Q: The target is thiamine-phosphate synthase, with this sequence: MREKLNLSLYLVTDRTNVADEEKFLTKIEEAIKGGVTLVQLREKNISTKEYIDLAKKVKIICDQFDVPLLIDDRIDVCLASDCAGVHLGDEDMEIKDARRILGDDYIIGATAKSVDRAIQCEKEGADYLGVGAIYPTKTHVKTKITSVDTLRDINNSISIKTVAIGGLNEDNMDVLKSSGASGIAVVRALMNDDNPQEKAHRLLEKSKQILELR

The starting binder is a nanobody, with this sequence: QLQLVESGGGLVQPGGSLRLSCEASGFTFSDYSSGWYRQAPGKQRELVAFINKRGRLTYADSVKGRFTISRDNAKNTVYLQMNSLRPEDTAIYYCAKPGEILSSGRYYREMYWGKGTPVTVSS

Predicted structure:
Amino acid sequence: MREKLNLSLYLVTDRTNVADEEKFLTKIEEAIKGGVTLVQLREKNISTKEYIDLAKKVKIICDQFDVPLLIDDRIDVCLASDCAGVHLGDEDMEIKDARRILGDDYIIGATAKSVDRAIQCEKEGADYLGVGAIYPTKTHVKTKITSVDTLRDINNSISIKTVAIGGLNEDNMDVLKSSGASGIAVVRALMNDDNPQEKAHRLLEKSKQILELR
Amino acid sequence: QLQLVESGGGLVQPGGSLRLSCEASGFTFSDYSSGWYRQAPGKQRELVAFINKRGRLTYADSVKGRFTISRDNAKNTVYLQMNSLRPEDTAIYYCAKPGEILSSGRYYREMYWGKGTPVTVSS
Repeated sequence: MREKLNLSLYLVTDRTNVADEEKFLTKIEEAIKGGVTLVQLREKNISTKEYIDLAKKVKIICDQFDVPLLIDDRIDVCLASDCAGVHLGDEDMEIKDARRILGDDYIIGATAKSVDRAIQCEKEGADYLGVGAIYPTKTHVKTKITSVDTLRDINNSISIKTVAIGGLNEDNMDVLKSSGASGIAVVRALMNDDNPQEKAHRLLEKSKQILELR
Repeated sequence: QLQLVESGGGLVQPGGSLRLSCEASGFTFSDYSSGWYRQAPGKQRELVAFINKRGRLTYADSVKGRFTISRDNAKNTVYLQMNSLRPEDTAIYYCAKPGEILSSGRYYREMYWGKGTPVTVSS
């Protein structure tokens, strides 16, 4: 399961600057058509029922293109909507507990900002790590900056794949060269773009070039 | 070379059943997601049922409990068993799978469609 995961261009969703649900879903679909390989549905401050309902709608889109859909934080939402897995941050459920609940058939991603945390995440059963923020970002105002050197050290210390995240765009990702990352994750670079299909294509091609992906 | 061929459509009375088949050539169904869509006259094409690459099933709310999607890997075929048919199920039914479009330096994902098989449900 984890060895087949394609992290080349990982969309993390954000509804903040999107007019309505129909436009939100259209942006996700356009981004997938442009080359997004993995989607995380990230919602804060909505009810569990609303989150599940939205996840089911996004899942329909993702399934049509063979793109896995992960749920931020909420294991219960993932199970109820039958998504592919979850992504867990520092303040979310412990990875070992999530693995116990989900079993081996679900993807678990985790955030890691240090080598020690990365080794712990792998040991506890994470399938991939998100490492960031590489640059300052407005998506998560309290996030710490994580250097590319740290990303490289993490990749040298573990066997599971990493994805670089935080403020990345086609004009600033060159620093990731030789980092060992298997892809990039973006939020506003796609969710705030007027032509997410074309933008995703450019981001995917740049990610493949810089990280020497196949 | 790559083809999706639908069959099994026809005229059926309300409450009746039909089984649609979609045979693939030029690729292996088990390597891809695939499913059934339909388009009634004057309406947009809509999802009916889908089986993703991992084997997970999705159904439109309007067909849950009445339609069943399945895949036979040995025959490289996807089926849609339609029971308890209603006049509103009248449409052209299309088999589809994800595809990639190669063009001058660009990769785009699009659905690859069969030609469709008409289903009419009327008394």

How does it sit on the target?

A: Numbering sequentially along each chain, the binder's Ser33 in CDR1, Tyr37 in the framework, and Phe50, Asn52 and Lys53 in CDR2 gather around target residues Asp63 to Asp66, where a helix runs into a loop. Binder Arg56 pairs with target Asp82. CDR3 covers target Phe65 and Lys33 and reaches the helix carrying Glu198 and His201. All structures here come from a model, and the effects on binding are predicted by scoring them, with nothing measured.

Q: What does the first step, N52H, do?

A: Binder Asn52 lies against target Asp63 and hydrogen-bonds to it. The edit is predicted to be deleterious. The variant has no reliable placement, so its contacts are unknown, but a histidine ring may not fit where the small amide meets the carboxylate.

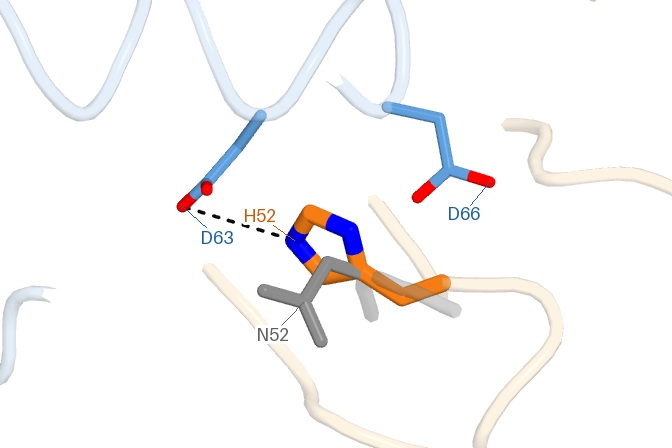
N52H beside target Asp63 and Asp66, with the old side chain gray, the new one orange and target residues blue. Only one of the repeated predictions is pictured each time, with dashes for its possible hydrogen bonds; the discussion ignores those that don't recur across predictions.

Q: And S33Y?

A: Binder Ser33 hydrogen-bonds to the backbone of target Asp63 and uses both its side chain and backbone to hold target Asp66. Predicted binding is reduced. Where the tyrosine goes is uncertain, though it probably cannot set its hydroxyl down at serine's short range.

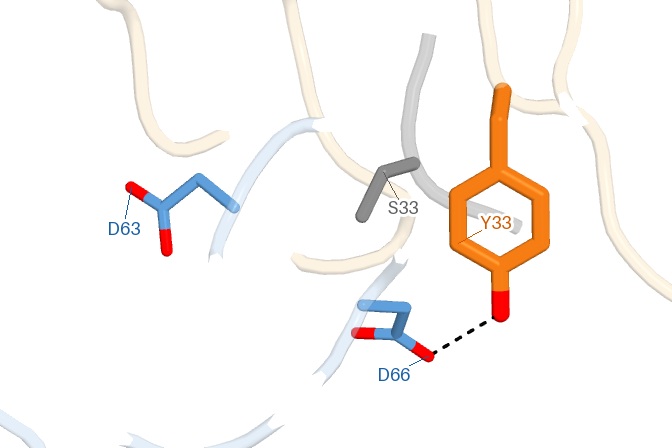
S33Y with target Asp63 and Asp66.

Q: What about P98L, in CDR3?

A: Binder Pro98 rests on target Phe65 and Asp66. Leucine scores below the incumbent, the best design so far, which is still the start. No dependable pose emerges. Proline's compact, rigid ring may offer a fit that hydrophobicity alone cannot.

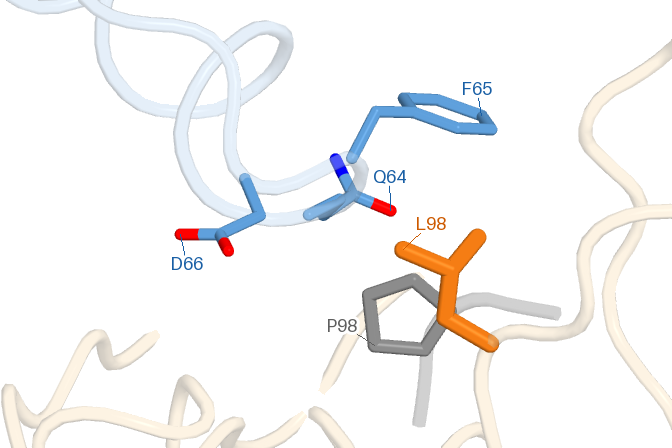
P98L with target Gln64, Phe65 and Asp66.

Q: How do F50D and G105Q fare together?

A: Binder Phe50 covers target Asp63 and Gln64, while the backbone of Gly105 in CDR3 hydrogen-bonds to target His201. The pair is predicted to be deleterious, and the modelled complex is uncertain. A new carboxylate beside target Asp63 could be repelled, although either edit may be responsible.

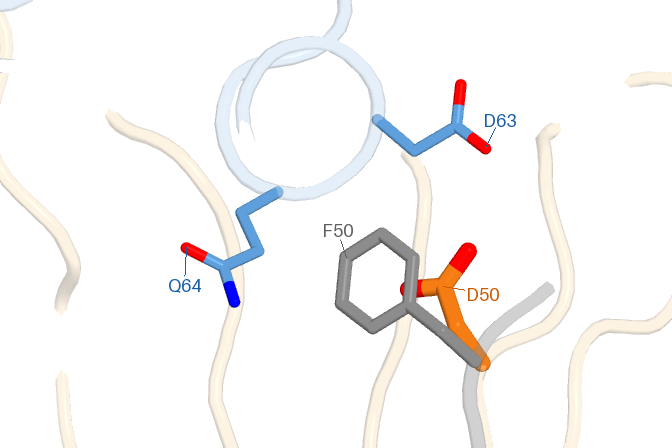
F50D with target Asp63 and Gln64.

Q: What happens with E100L and Y107R, both in CDR3?

A: Binder Glu100 has no lasting contact with the target, and Tyr107 only grazes target Gly34 and His201. The variant scores below the incumbent and cannot be placed with confidence. Such sparse contacts do not explain the loss.

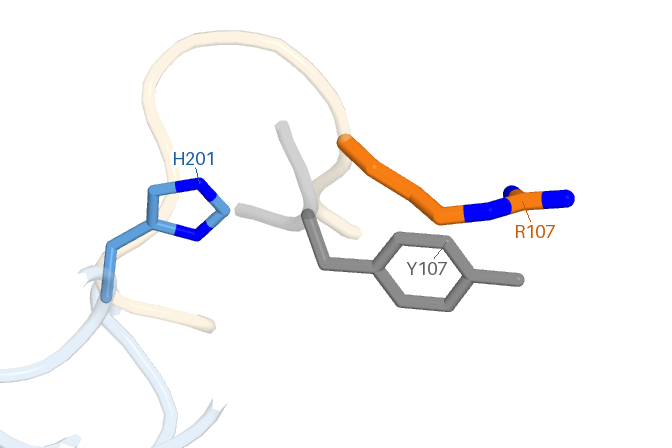
Y107R near target His201, with the variant laid onto the earlier design's pose.

Q: Suppose S33Y comes with G105W?

A: Binder Ser33 hydrogen-bonds to target Asp63 and Asp66, and Gly105 to target His201. Predicted binding is reduced, with no trustworthy pose to inspect. S33Y is unfavorable alone, so this step says little about the tryptophan except that it brings no rescue.

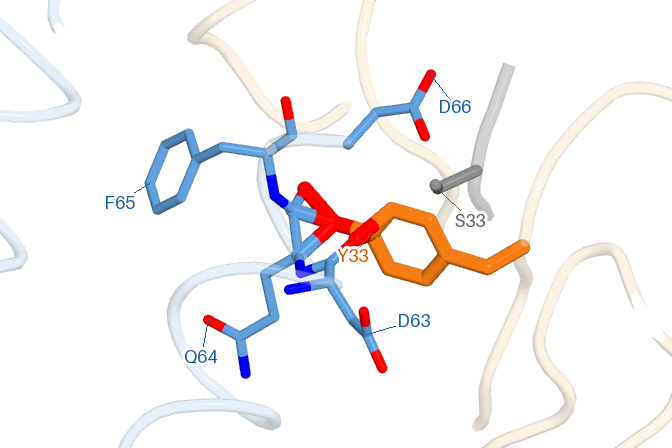
S33Y with target Asp63, Gln64, Phe65 and Asp66.

Q: What about N52F with R54I, in CDR2?

A: Binder Asn52 hydrogen-bonds to target Asp63, and Arg54 leans on target Met1. This step is predicted to be deleterious, so the start remains the incumbent. The new contacts are unresolved. Two hydrophobic side chains plausibly suit this acidic surface poorly, but their effects cannot be separated.

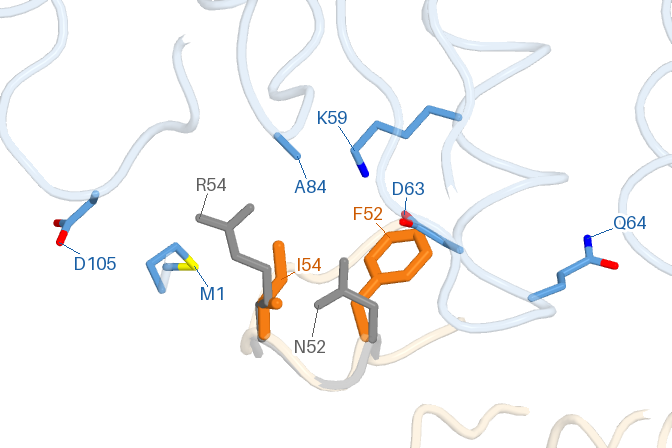
R54I and N52F laid onto the earlier design's pose, with target Met1, Lys59, Asp63, Gln64, Ala84 and Asp105.

Q: How do K53R and E110D fare?

A: Binder Lys53 lies against target Asp66 and hydrogen-bonds to it through its backbone. Glu110, in CDR3, just brushes target Lys33 and Phe65. Predicted binding is greatly improved, and both edits pass into the new incumbent.

Binder Arg53 stays against target Asp66 without that hydrogen bond, and Asp110 only grazes target Phe65. The gains lie elsewhere: binder Arg54 hydrogen-bonds to the backbones of target Asp82 and Cys83, and binder Tyr107 settles onto target His201. Meanwhile binder Tyr37 loses its packing against target Gln64, and binder Tyr108 and Arg109 lose hydrogen bonds to target Glu198 and Ile32, respectively. Better seating of CDR2 may outweigh those losses, though neither edit can be credited alone.

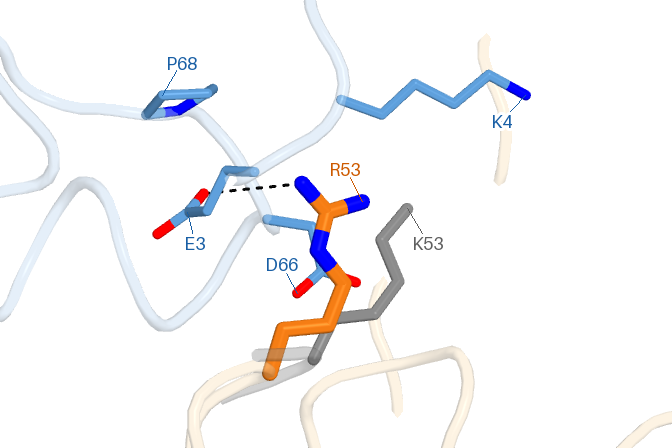
K53R with target Glu3, Lys4, Asp66 and Pro68.

Q: What do P98E and R106T do from there?

A: Binder Pro98 sits on target Phe65 and Asp66, while Arg106, also in CDR3, makes only slight contact with target His201. The variant scores far below the incumbent, and its pose is uncertain. Glutamate would remove proline's constraint and put negative charge near target Asp66, although R106T may contribute too.

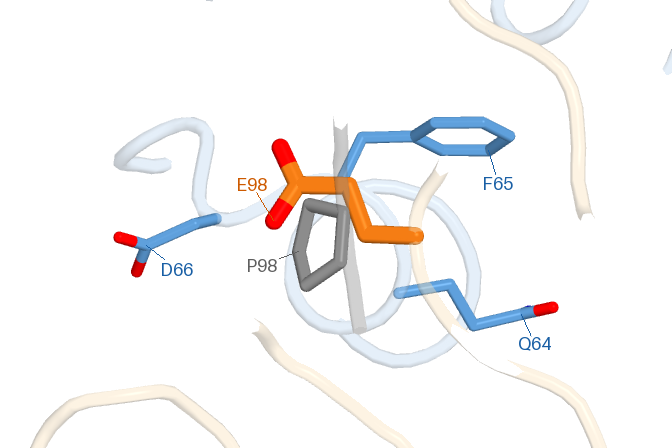
P98E with target Gln64, Phe65 and Asp66.

Q: And R53K with S104D?

A: Binder Arg53 rests against target Asp66, and Ser104 in CDR3 has no regular target partner. Predicted binding is reduced. Binder Lys53 scarcely reaches target Asp66, Asp104 finds no partner either, and Arg54 loses its salt bridge to target Asp82 and its hydrogen bonds to that loop. Arginine at 53 may therefore help position its neighbor, but the added aspartate clouds the comparison.

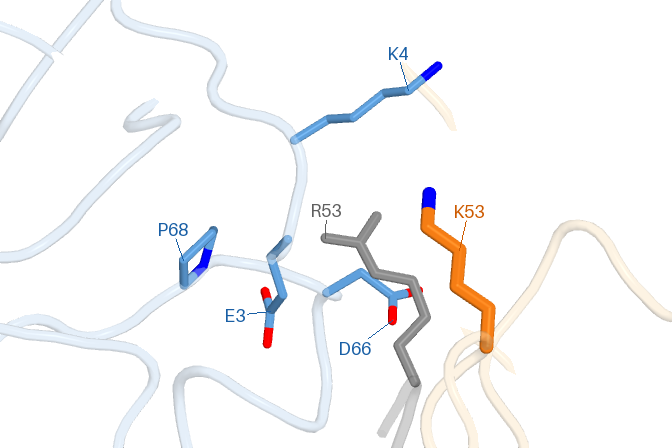
R53K with target Glu3, Lys4, Asp66 and Pro68.

Q: What if R53K comes with M111R?

A: Binder Arg53 touches target Asp66, and Met111 in CDR3 lies on target Phe65. The pair is predicted to be strongly deleterious, with no reliable placement. The drop is larger than with R53K and S104D, which suggests that a charged side chain is a poor substitute for methionine against that aromatic ring.

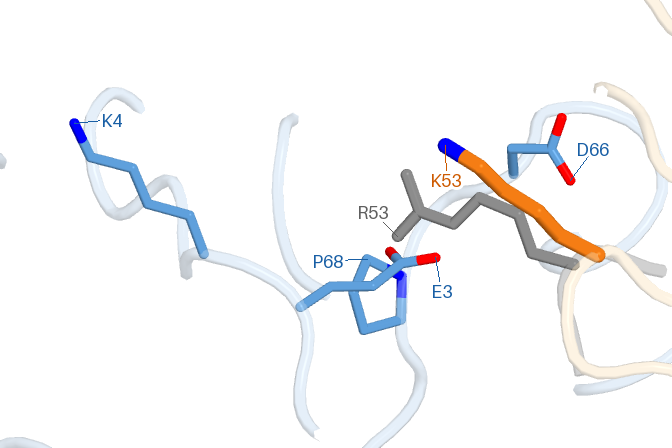
R53K near target Glu3, Lys4, Asp66 and Pro68.

Q: What about F29I with Y107R?

A: Binder Phe29, in CDR1, makes no consistent target contact. Tyr107 now lies against target His201 and hydrogen-bonds to it through its backbone. The variant scores above the incumbent and replaces it, carrying both edits forward.

Binder Ile29 also lacks a steady partner, and Arg107 only skims target His201. Nearby, binder Arg106 settles against that histidine, while Tyr108 meets target Gly34 and regains its hydrogen bond to target Glu198. Packing is lost between binder Pro98 and target Asp66, and between binder Arg109 and target Phe65. CDR3 may sit better overall. However, Y107R also appears in the unfavorable pair with E100L, so arginine is not shown to help by itself.

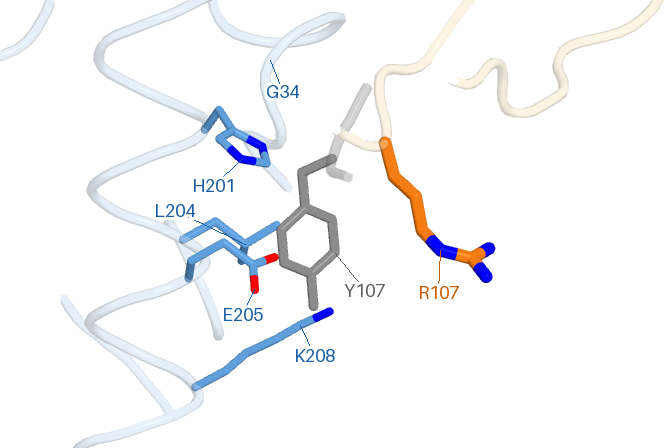
Y107R with target Gly34, His201, Leu204, Glu205 and Lys208.

Q: What does S103I do?

A: Binder Ser103, in CDR3, has no persistent contact with the target. The edit is predicted to be beneficial and joins the incumbent. Isoleucine has no steady contact either, although binder Pro98 returns to target Asp66. An effect on loop shape is possible, but the contacts offer no direct explanation.

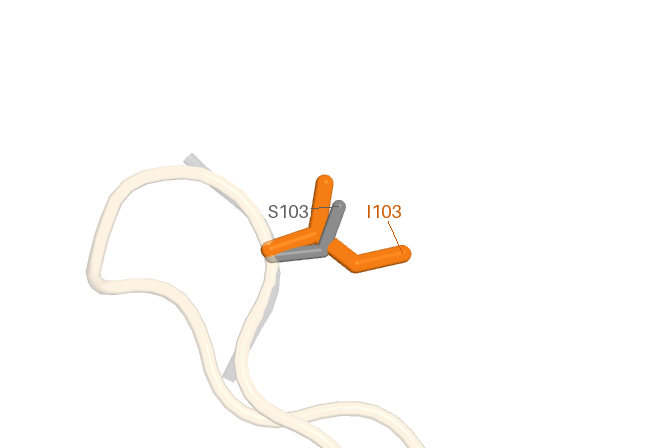
S103I, with no target residue close enough to be drawn.

Q: And F50Q?

A: Binder Phe50 lies across target Asp63 and Gln64. Predicted binding is sharply reduced, and the variant has no dependable pose. Although those target residues are polar, the broad ring probably supplies a packing surface that flexible glutamine cannot.

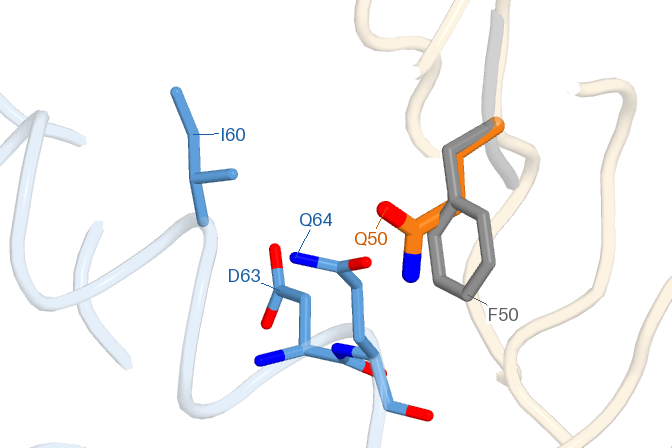
F50Q laid onto the earlier design's pose, with target Ile60, Asp63 and Gln64.

Q: How do R54L and D110V fare?

A: Binder Arg54 forms a salt bridge with target Asp82 and hydrogen-bonds to the backbone there and at Cys83. Binder Asp110 by now has a salt bridge with target Lys33. This step scores far below the incumbent. The new arrangement is uncertain, but neither hydrophobic side chain can keep a charge pair, a likely cost at one or both sites.

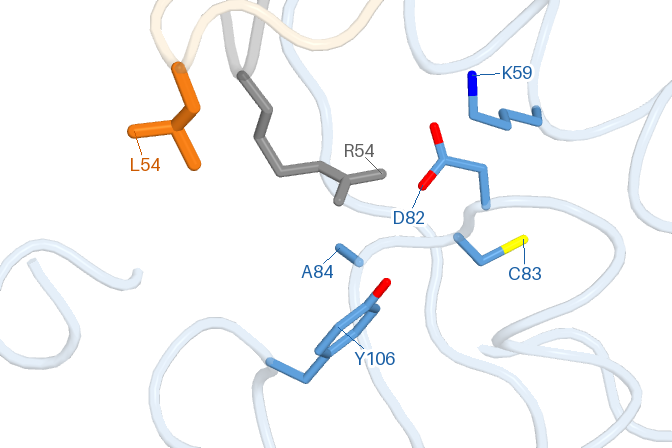
R54L with target Lys59, Asp82, Cys83, Ala84 and Tyr106.

Q: What happens with F50L and P98Y?

A: Binder Phe50 covers target Asp63 and Gln64, and Pro98 covers target Phe65 and Asp66. Together the edits are predicted to be strongly deleterious.

Both new residues keep those partners. Binder Leu47 even gains contact with target Ile60, Arg53 a salt bridge with target Asp66, and Thr58 a hydrogen bond to target Asp63. But binder Asn52 lets go of target Asp63, and Arg54 loses its hydrogen bond to the backbone of target Asp82. The altered shapes may shift CDR2 away from contacts worth more than those gained.

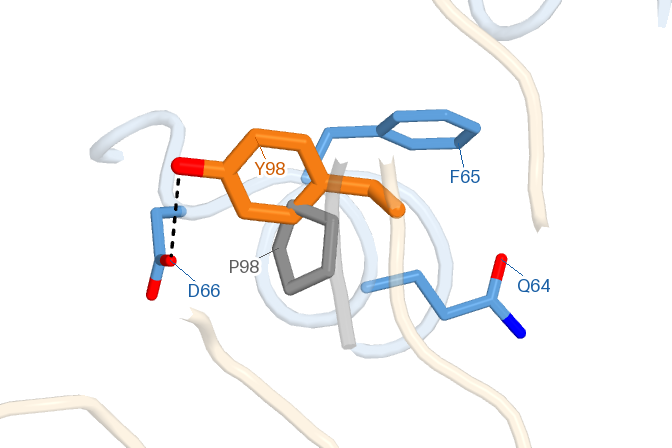
P98Y with target Gln64, Phe65 and Asp66.

Q: What about R53N with D110W?

A: Binder Arg53 lies against target Asp66, and Asp110 pairs with target Lys33. Predicted binding is greatly reduced. Binder Asn53 keeps the contact and adds a hydrogen bond to target Asp66, but Trp110 merely brushes target Phe65, and binder Thr58 leaves target Ile60. The lost salt bridge is a plausible cause, though neither edit is isolated.

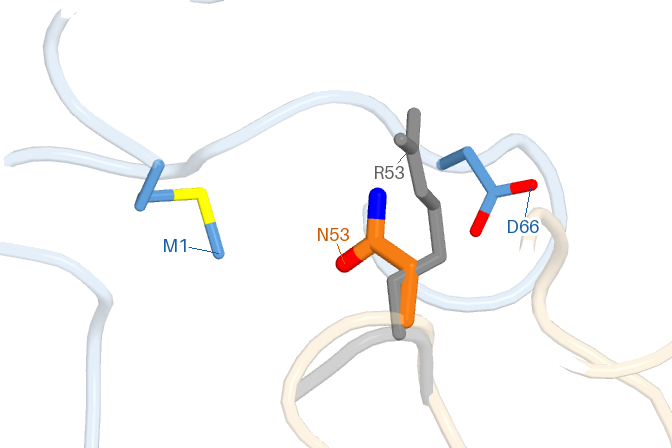
R53N with target Met1 and Asp66.

Q: Which design is best overall?

A: The incumbent carrying F29I, K53R, S103I, Y107R and E110D scores far above the start, and its interface is predicted with confidence. Its sequence is: QLQLVESGGGLVQPGGSLRLSCEASGFTISDYSSGWYRQAPGKQRELVAFINRRGRLTYADSVKGRFTISRDNAKNTVYLQMNSLRPEDTAIYYCAKPGEILISGRRYRDMYWGKGTPVTVSS

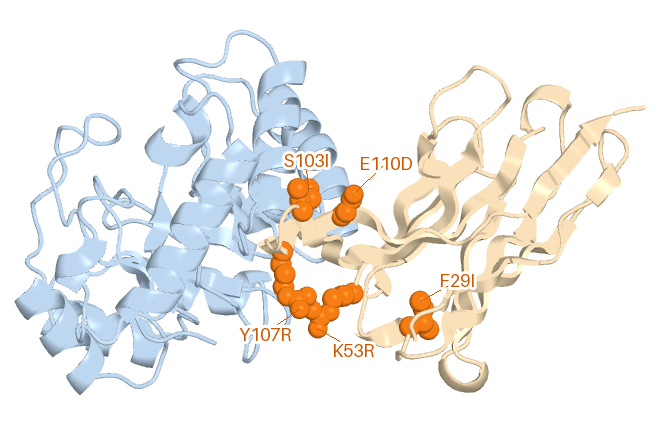
The whole final complex, with the target pale blue, the binder pale orange and side chains that differ from the start as orange spheres.

Q: So what does this target want from a binder?

A: The predictions favor a close fit around target Asp63 to Asp66. On the binder, that means small hydrogen-bonding side chains at 33 and 52, Tyr37 bonding to target Gln64, an aromatic ring at 50, and compact Pro98 and nonpolar Met111 against target Phe65.

Around that center, they favor complementary charges: binder Arg54 and Arg56 at target Asp82, binder Arg106 at target Glu198, and binder Asp110 at target Lys33. Binder Arg109 holds the target backbone at Ile32, Lys33 and Val36, while binder Tyr108 lies along the helix bearing target Glu198. The binder's Arg53, Ile29 and Arg107 are favored only as parts of pairs, and Ile103 appears to help indirectly.

The predictions disfavor rings at binder positions 33 and 52, polar replacements for Phe50, and every tested substitute for Pro98. Less certainly, since the evidence comes from paired edits, they also argue against a charge at 111 and against hydrophobic residues in place of the salt bridges at 54 and 110.